Designing an antibody Fv against an ABM domain-containing protein

Target, the ABM domain-containing protein: MILEVAVLDVIAGRTPQFEINFNMAKKLISSIEGFADLQLQRCLEQPNRYILLVNWDTLESHTTGFRQSAVYQEWKKLLHEFYNPFPVVQHYELINEA

Starting Fv: VH: EVQLVESGGGLVQPGGSLRLSCSASGFTFRRRAMHWVRQVPGKGLVWISFTSAQDFADAYADSVRGRFIISRDNAKNTLYLEMNNLRGEDTAVYYCARSATSSSDWGQGTLVTVSS VL: DIQLTQSPDSLAVSLGERATINCKSSQSLSNSNKKYLLLNWYQQRPGQPPRLLIHWNSKRASGVPDRFSGSGFGTDFTLTITSLQAEDVAIYYCQQYNFLKYTFGQGTKLEIK

Computed backbone of the complex, before any changes:
Amino acid sequence: MILEVAVLDVIAGRTPQFEINFNMAKKLISSIEGFADLQLQRCLEQPNRYILLVNWDTLESHTTGFRQSAVYQEWKKLLHEFYNPFPVVQHYELINEA
Amino acid sequence: EVQLVESGGGLVQPGGSLRLSCSASGFTFRRRAMHWVRQVPGKGLVWISFTSAQDFADAYADSVRGRFIISRDNAKNTLYLEMNNLRGEDTAVYYCARSATSSSDWGQGTLVTVSS
Amino acid sequence: DIQLTQSPDSLAVSLGERATINCKSSQSLSNSNKKYLLLNWYQQRPGQPPRLLIHWNSKRASGVPDRFSGSGFGTDFTLTITSLQAEDVAIYYCQQYNFLKYTFGQGTKLEIK
């Protein structure tokens, strides 16, 4: 299980439409082999900032399976217009939990 | 060990209905996409339907759209296929499958026969 | 809808020799600068459910011997089995899922000559 993490800075005034589009987009990413779950959380200190957390079966489920799919093109159409700047995406493995 | 066990197959008349079940164990069921695939004996594999991890999205082959309904009960680790308005061409072995990124897991299948 | 056509429909190959199975897609599974290579190969031995051999065109599934390899681009894909062994008698299927629908090829039956 690999965690994808992206901090999303949404253009001011666009957050309501971003959240609507995200509800459609989550259906797209959930159709990908190796998708497990996701969370979209909003930053309380910076209301235009979100964190996207996605669990994948493997790193390649995200980087090959999703990112090189036709589904990813539809994901971009729904979401990429809202970002300024575009997020840096990183992957994490679980080391500890309580 | 991953196990998928299909049940609910049988003989049904054309126009009838049947509900298949697939009991899953050995993995975190709610975190995996699930499929139904059928195979007419002596013929090739035909994909039928897909339901996403968590249950956000479903997809269907055109041949069954509007007649078949895929669903999952994540609390019971069970996948379902409700088959309505059955036709002779729906006669097949129906497999429950977990698609894998490193290996795949399939049940042994359940036979559905649609005959007068 | 995408159609996958395999060739040949059946194939007889001597033990230790090479078997080659082709899969042709009715539409490109690749775009101009990226590879939408979400193509899998499955093996189905007599009386058994299918088993994943190759995913993402060329990555062997866990526990699959290195005598199995996949390759291809665009519309043309190939499964190669080198040093054929008796346990390789099966029907082989290609499968794609690049367009939110899953499609299997019609299958290729492999036998020992």

Numbering is sequential along each chain. Binder residues are marked VH or VL. All structures are computed, and the effect of each change is inferred from prediction rather than measured.

The site covers a target helix bearing Lys27, Ser30 and Ser31, the following loop with Glu33 and Phe35, and a strand with Ala36 and Asp37. Initially, VH lies across these, while VL mostly covers the target's helical stretch from Glu60 to Gln73.

Round 1. Predicted effect on affinity, VH Ala53→Leu: strongly detrimental. The alanine rests against target Phe35 and Ala36, whereas the variant cannot be placed reliably on the target. A methyl group probably fills the available space.

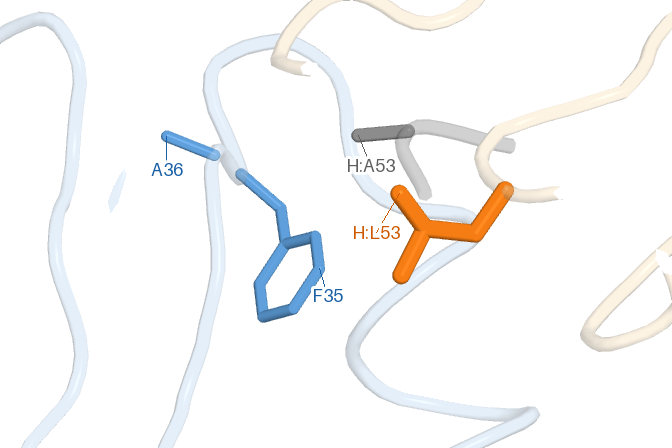
VH Ala53→Leu, overlaid on the earlier pose, near target Phe35 and Ala36, with the old side chain gray, the new one orange and target residues blue. In every panel, a dashed line is a polar contact in that particular model; a bond that most other predictions lack is treated as absent in the text.

Round 2. VH Ser52→Asn makes predicted binding much weaker. The serine lies against target Ser30, and with asparagine no dependable complex emerges. Both are polar, so the longer amide may simply fit poorly beside the helix.

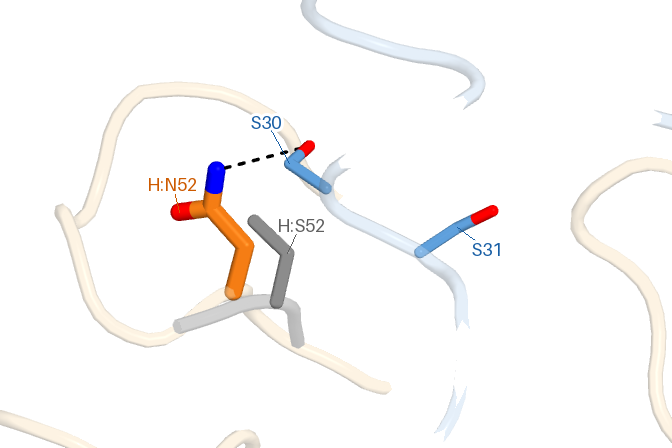
VH Ser52→Asn with target Ser30 and Ser31.

Round 3. A first look at VH Ser52→Arg + VH Ser99→Asp: predicted binding seems to suffer badly, and the arrangement is uncertain. Arginine brings bulk beside target Ser30, while aspartate puts negative charge where serine hydrogen-bonds to target Glu33. Either could be responsible.

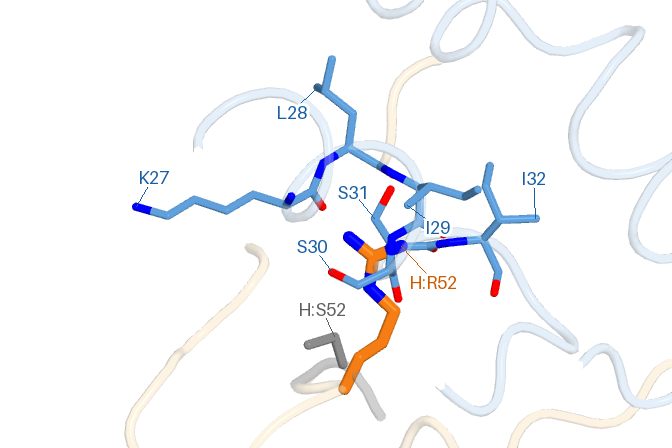
VH Ser52→Arg, overlaid on the earlier pose, beside target Lys27 through Ile32.

Round 4. Note on VH Arg30→Lys + VL Lys34→Val: predicted binding goes up. VH position 30 only grazes target Ala36 with either residue. VL Lys34 has no stable contact, but valine settles against target Ser69 and Ala70, a small patch suited to a compact nonpolar group. Elsewhere, VH Phe56 reaches target Lys26 and VH Thr101 gains hydrogen bonds, while VH Ser52 and Ala100 loosen. The valine is a plausible but untested cause, and both changes carry forward.

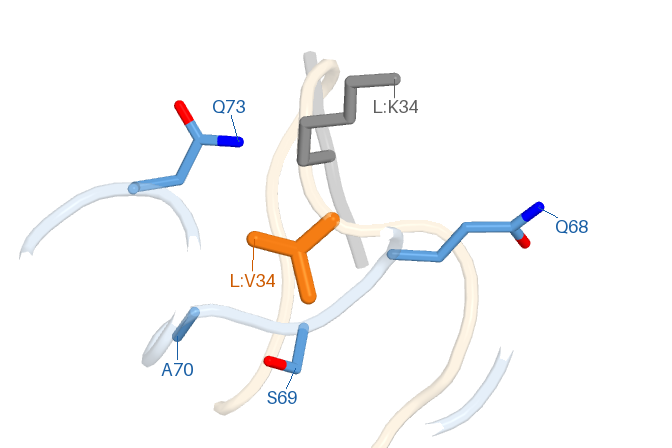
VL Lys34→Val, with the old binder overlaid on the new pose, near target Gln68, Ser69, Ala70 and Gln73.

Round 5. Predicted effect on affinity, VH Gln54→His + VH Ala100→Asn + VL Leu100→Glu + VL Tyr102→Ser: strongly detrimental. In the best design so far, VH Gln54 touches target Asp37, VL Leu100 covers target Lys27 and Ser31, and VL Tyr102 hydrogen-bonds to the Ser31 backbone. VH Ala100 makes little contact. The variant has no reliable placement, so the cause is unresolved.

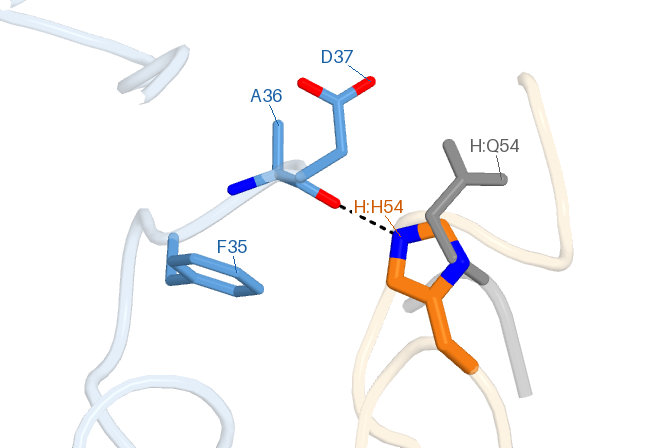
VH Gln54→His with target Phe35, Ala36 and Asp37.

Round 6. VH Ser52→Asp + VH Ala57→Leu + VL Tyr97→Phe + VL Leu100→His makes predicted binding much weaker. All four original residues lie at the target helix around Lys27, Ser30 and Ser31, though VH Ser52 only brushes it. No trustworthy complex results. Crowding is possible, but no single change can be blamed.

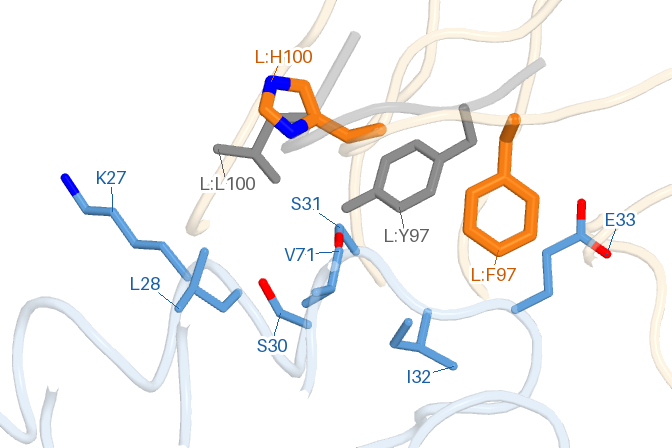
VL Tyr97→Phe + VL Leu100→His near target Lys27, Ser31, Glu33 and Val71.

Round 7. A first look at VH Ala33→Lys + VH Ala100→Leu + VL Tyr36→Val + VL Tyr97→Arg: predicted binding seems to benefit. VH Lys33 reaches where alanine does not, forming a salt bridge with target Glu33 and a hydrogen bond to the target Ser31 backbone. VL Arg97 hydrogen-bonds to both the side chain and backbone of Ser31, which tyrosine merely leans on. Long, positive donors plausibly suit this oxygen-rich spot. VH Leu100 bonds to target Glu33 through its backbone, and VL Val36 still touches target Thr64 and Gln68 but loses a backbone bond. VH His35 and Ser52 gain hydrogen bonds, while a few other contacts lapse. All four changes carry forward, with credit undivided.

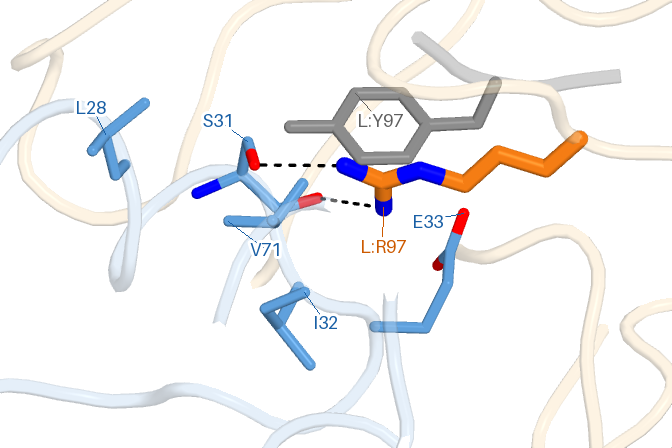
VL Tyr97→Arg near target Leu28, Ser31, Glu33 and Val71.

Round 8. Note on VL Arg97→Val: predicted binding goes down. Valine has no lasting target contact, so both hydrogen bonds to target Ser31 disappear, as does the bond from VH Ser52 to target Ser30. New packing by VL Leu100 does not compensate. This isolated change suggests that arginine's reach and donor groups matter.

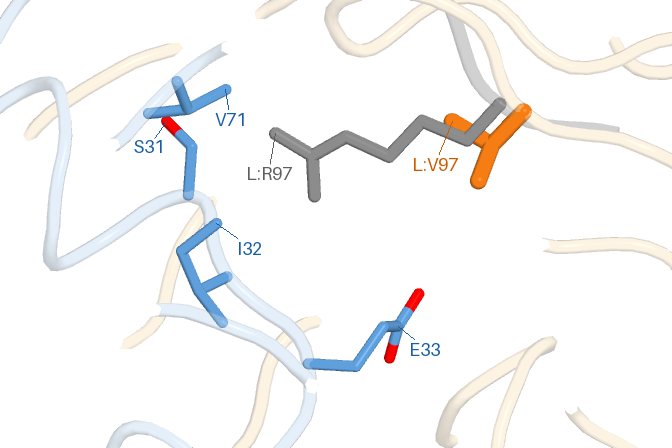
VL Arg97→Val with target Ser31, Ile32, Glu33 and Val71.

Round 9. Predicted effect on affinity, VH Phe50→Leu + VH Ser52→Gly + VH Ala53→Val + VH Thr101→Leu: strongly detrimental. The original residues touch target Ser31, Ser30, Phe35 with Ala36, and Glu33, respectively. The variant finds no convincing position. Losing the serine hydroxyl or enlarging the alanine could hurt, but neither is tested alone here.

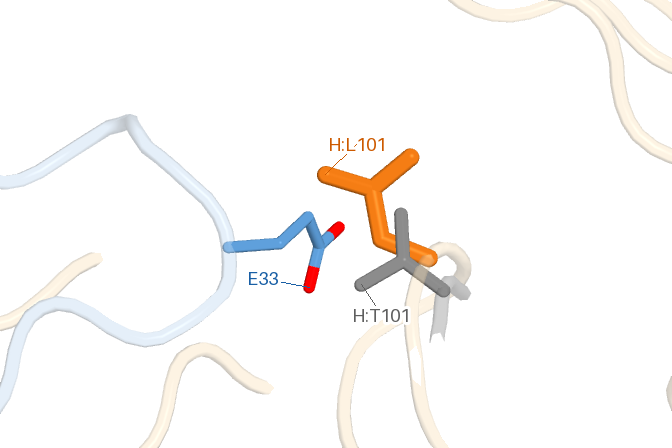
VH Thr101→Leu, overlaid on the earlier pose, beside target Glu33.

Round 10. VL Tyr102→Gly makes predicted binding weaker. The tyrosine now hydrogen-bonds to target Glu33, which glycine cannot reach. VL Arg97 also leaves target Ser31 and forms a salt bridge with Glu33 instead. The tyrosine may therefore both supply a bond and help position the arginine.

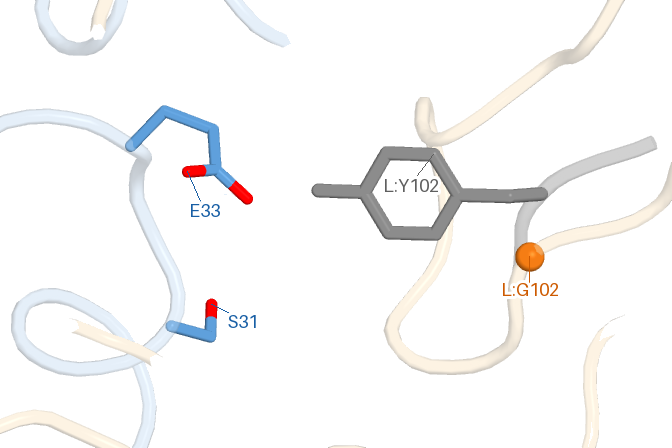
VL Tyr102→Gly with target Ser31 and Glu33.

Round 11. A first look at VH Arg31→Leu + VH Arg32→Tyr: predicted binding seems to suffer badly. The arginines form salt bridges with target Asp37 and Asp57, respectively, and VH Arg31 also covers target Met1 and Ala36. The variant cannot be placed with confidence, plausibly because two acidic groups lose their partners together.

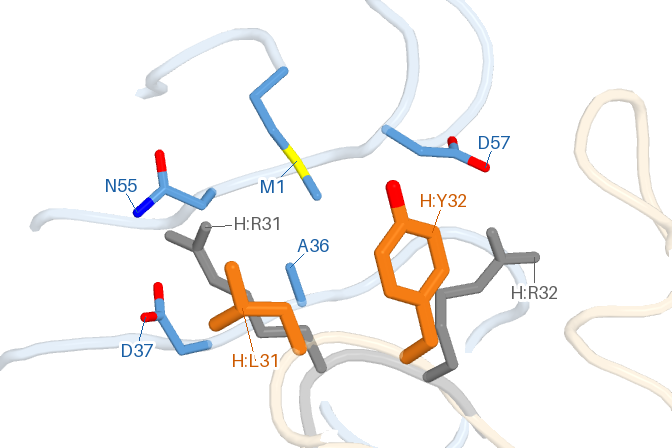
VH Arg31→Leu + VH Arg32→Tyr near target Met1, Ala36, Asp37 and Asp57.

Round 12. Note on VL Asn33→Glu: predicted binding goes up. Both residues lie against target Gln73, and the glutamate adds a hydrogen bond through its backbone. Since asparagine has the same backbone groups, the contacts do not explain the preference well. The change carries forward.

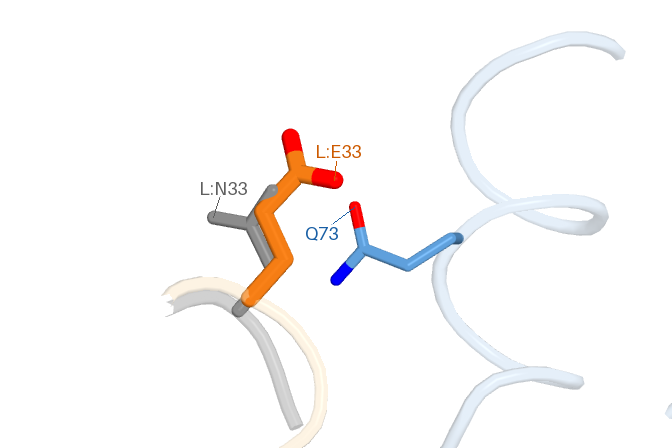
VL Asn33→Glu beside target Gln73.

Round 13. Predicted effect on affinity, VH Lys33→Arg: strongly detrimental. Lysine bridges the target's Ser31 backbone and Glu33 carboxylate. Arginine keeps the charge, yet gives no dependable complex. Its broad, flat guanidinium group may not fit a space that accepts a compact ammonium tip.

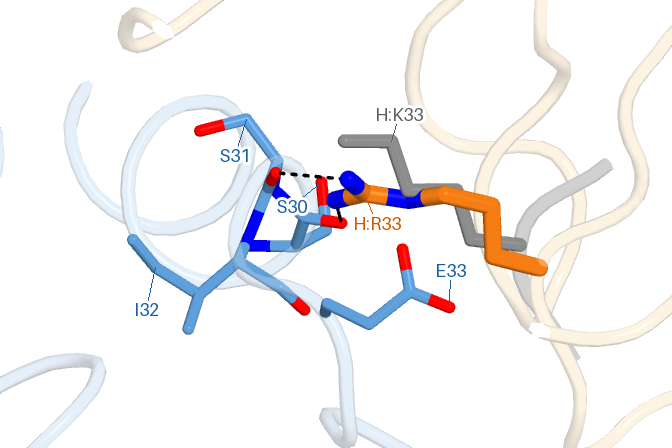
VH Lys33→Arg with target Ser30, Ser31, Ile32 and Glu33.

Round 14. VH Arg31→Val + VH Phe56→Trp + VH Ser99→Leu + VL Glu33→Asn makes predicted binding much weaker. Tryptophan extends the contact with target Ser30 and Phe35 to Lys26, Lys27 and Leu38, and asparagine retains both contacts with target Gln73. However, valine loses target Met1 and the Asp37 salt bridge, and both VH position 99 and VH His35 lose hydrogen bonds to target Glu33. Broader packing apparently cannot offset these losses.

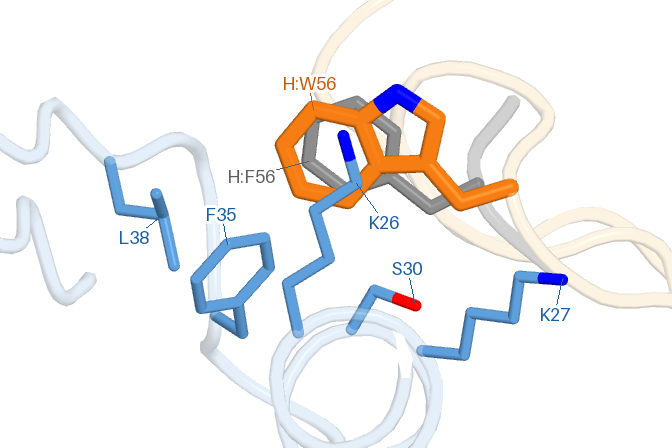
VH Phe56→Trp with target Lys26, Lys27, Ser30, Phe35 and Leu38.

Round 15. A first look at VH Thr101→Ser: the change seems neutral for predicted binding. Both side chains rest against target Glu33, so threonine's methyl appears dispensable. The best design so far keeps threonine.

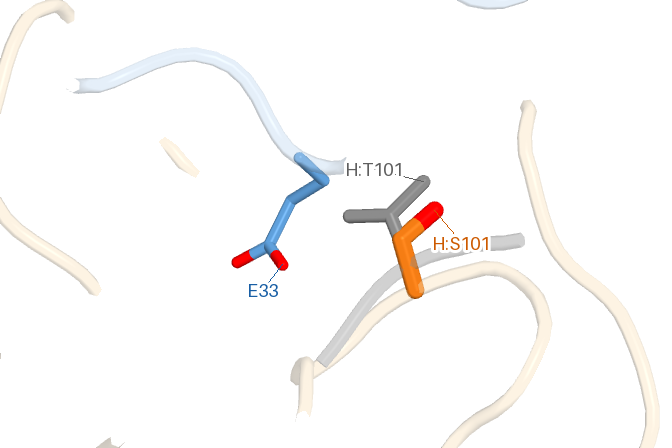
VH Thr101→Ser beside target Glu33.

Round 16. Note on VH Arg31→Tyr + VL Arg97→Leu: predicted binding goes down. Tyrosine covers target Met1, Ala36 and Asp37 without a salt bridge. Leucine touches target Glu33 but gives up the bonds to Ser31. VH Ser52 and Gln54 also lose hydrogen bonds. Again, packing seems a poor substitute for polar pairing, though the two changes are not separated.

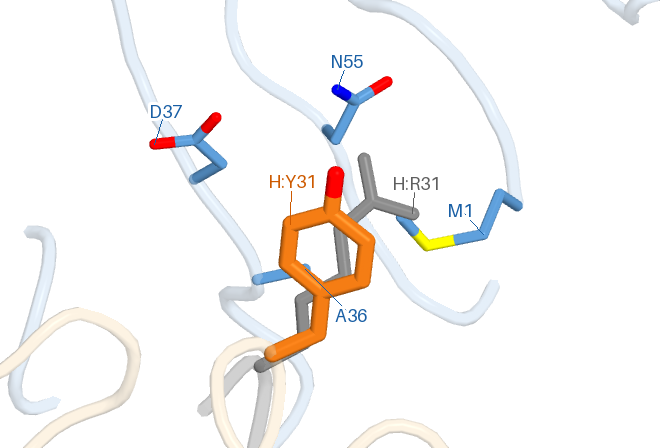
VH Arg31→Tyr with target Met1, Ala36, Asp37 and Asn55.

The best design overall comes from round 12 and is predicted to bind far better than the start, with a confidently modelled interface. It carries VH Arg30→Lys + Ala33→Lys + Ala100→Leu and VL Asn33→Glu + Lys34→Val + Tyr36→Val + Tyr97→Arg.

Final Fv: VH: EVQLVESGGGLVQPGGSLRLSCSASGFTFKRRKMHWVRQVPGKGLVWISFTSAQDFADAYADSVRGRFIISRDNAKNTLYLEMNNLRGEDTAVYYCARSLTSSSDWGQGTLVTVSS VL: DIQLTQSPDSLAVSLGERATINCKSSQSLSNSEVKVLLLNWYQQRPGQPPRLLIHWNSKRASGVPDRFSGSGFGTDFTLTITSLQAEDVAIYYCQQRNFLKYTFGQGTKLEIK

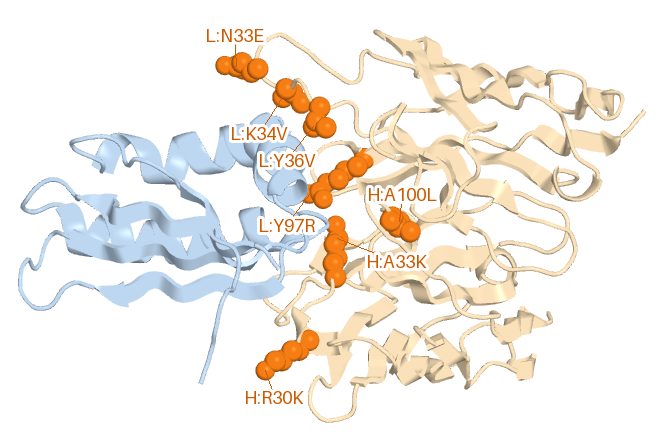
The final complex, with the target pale blue, the binder pale orange and side chains that differ from the start as orange spheres.

The predictions favor a binder that surrounds target Ser31 and Glu33 with hydrogen-bond donors. Single changes support VH Lys33, VL Arg97 and VL Tyr102, and VH His35 and Ser99 add to the network. Positive partners for target Asp37 and Asp57, here VH Arg31 and Arg32, also look useful, although they are only replaced alongside other changes.

Near target Ser30, Phe35 and Ala36, the predictions favor small side chains, specifically VH Ser52 and Ala53. At VH 101, threonine or serine serves. Along target Thr64 to Gln73, the preferred design has compact valines at VL 34 and 36, whose separate value is untested, and glutamate at VL 33.

The predictions argue against adding bulk at VH 52 or 53, treating arginine as equivalent to lysine at VH 33, and trading the polar partners of target Ser31 and Glu33 for nonpolar side chains.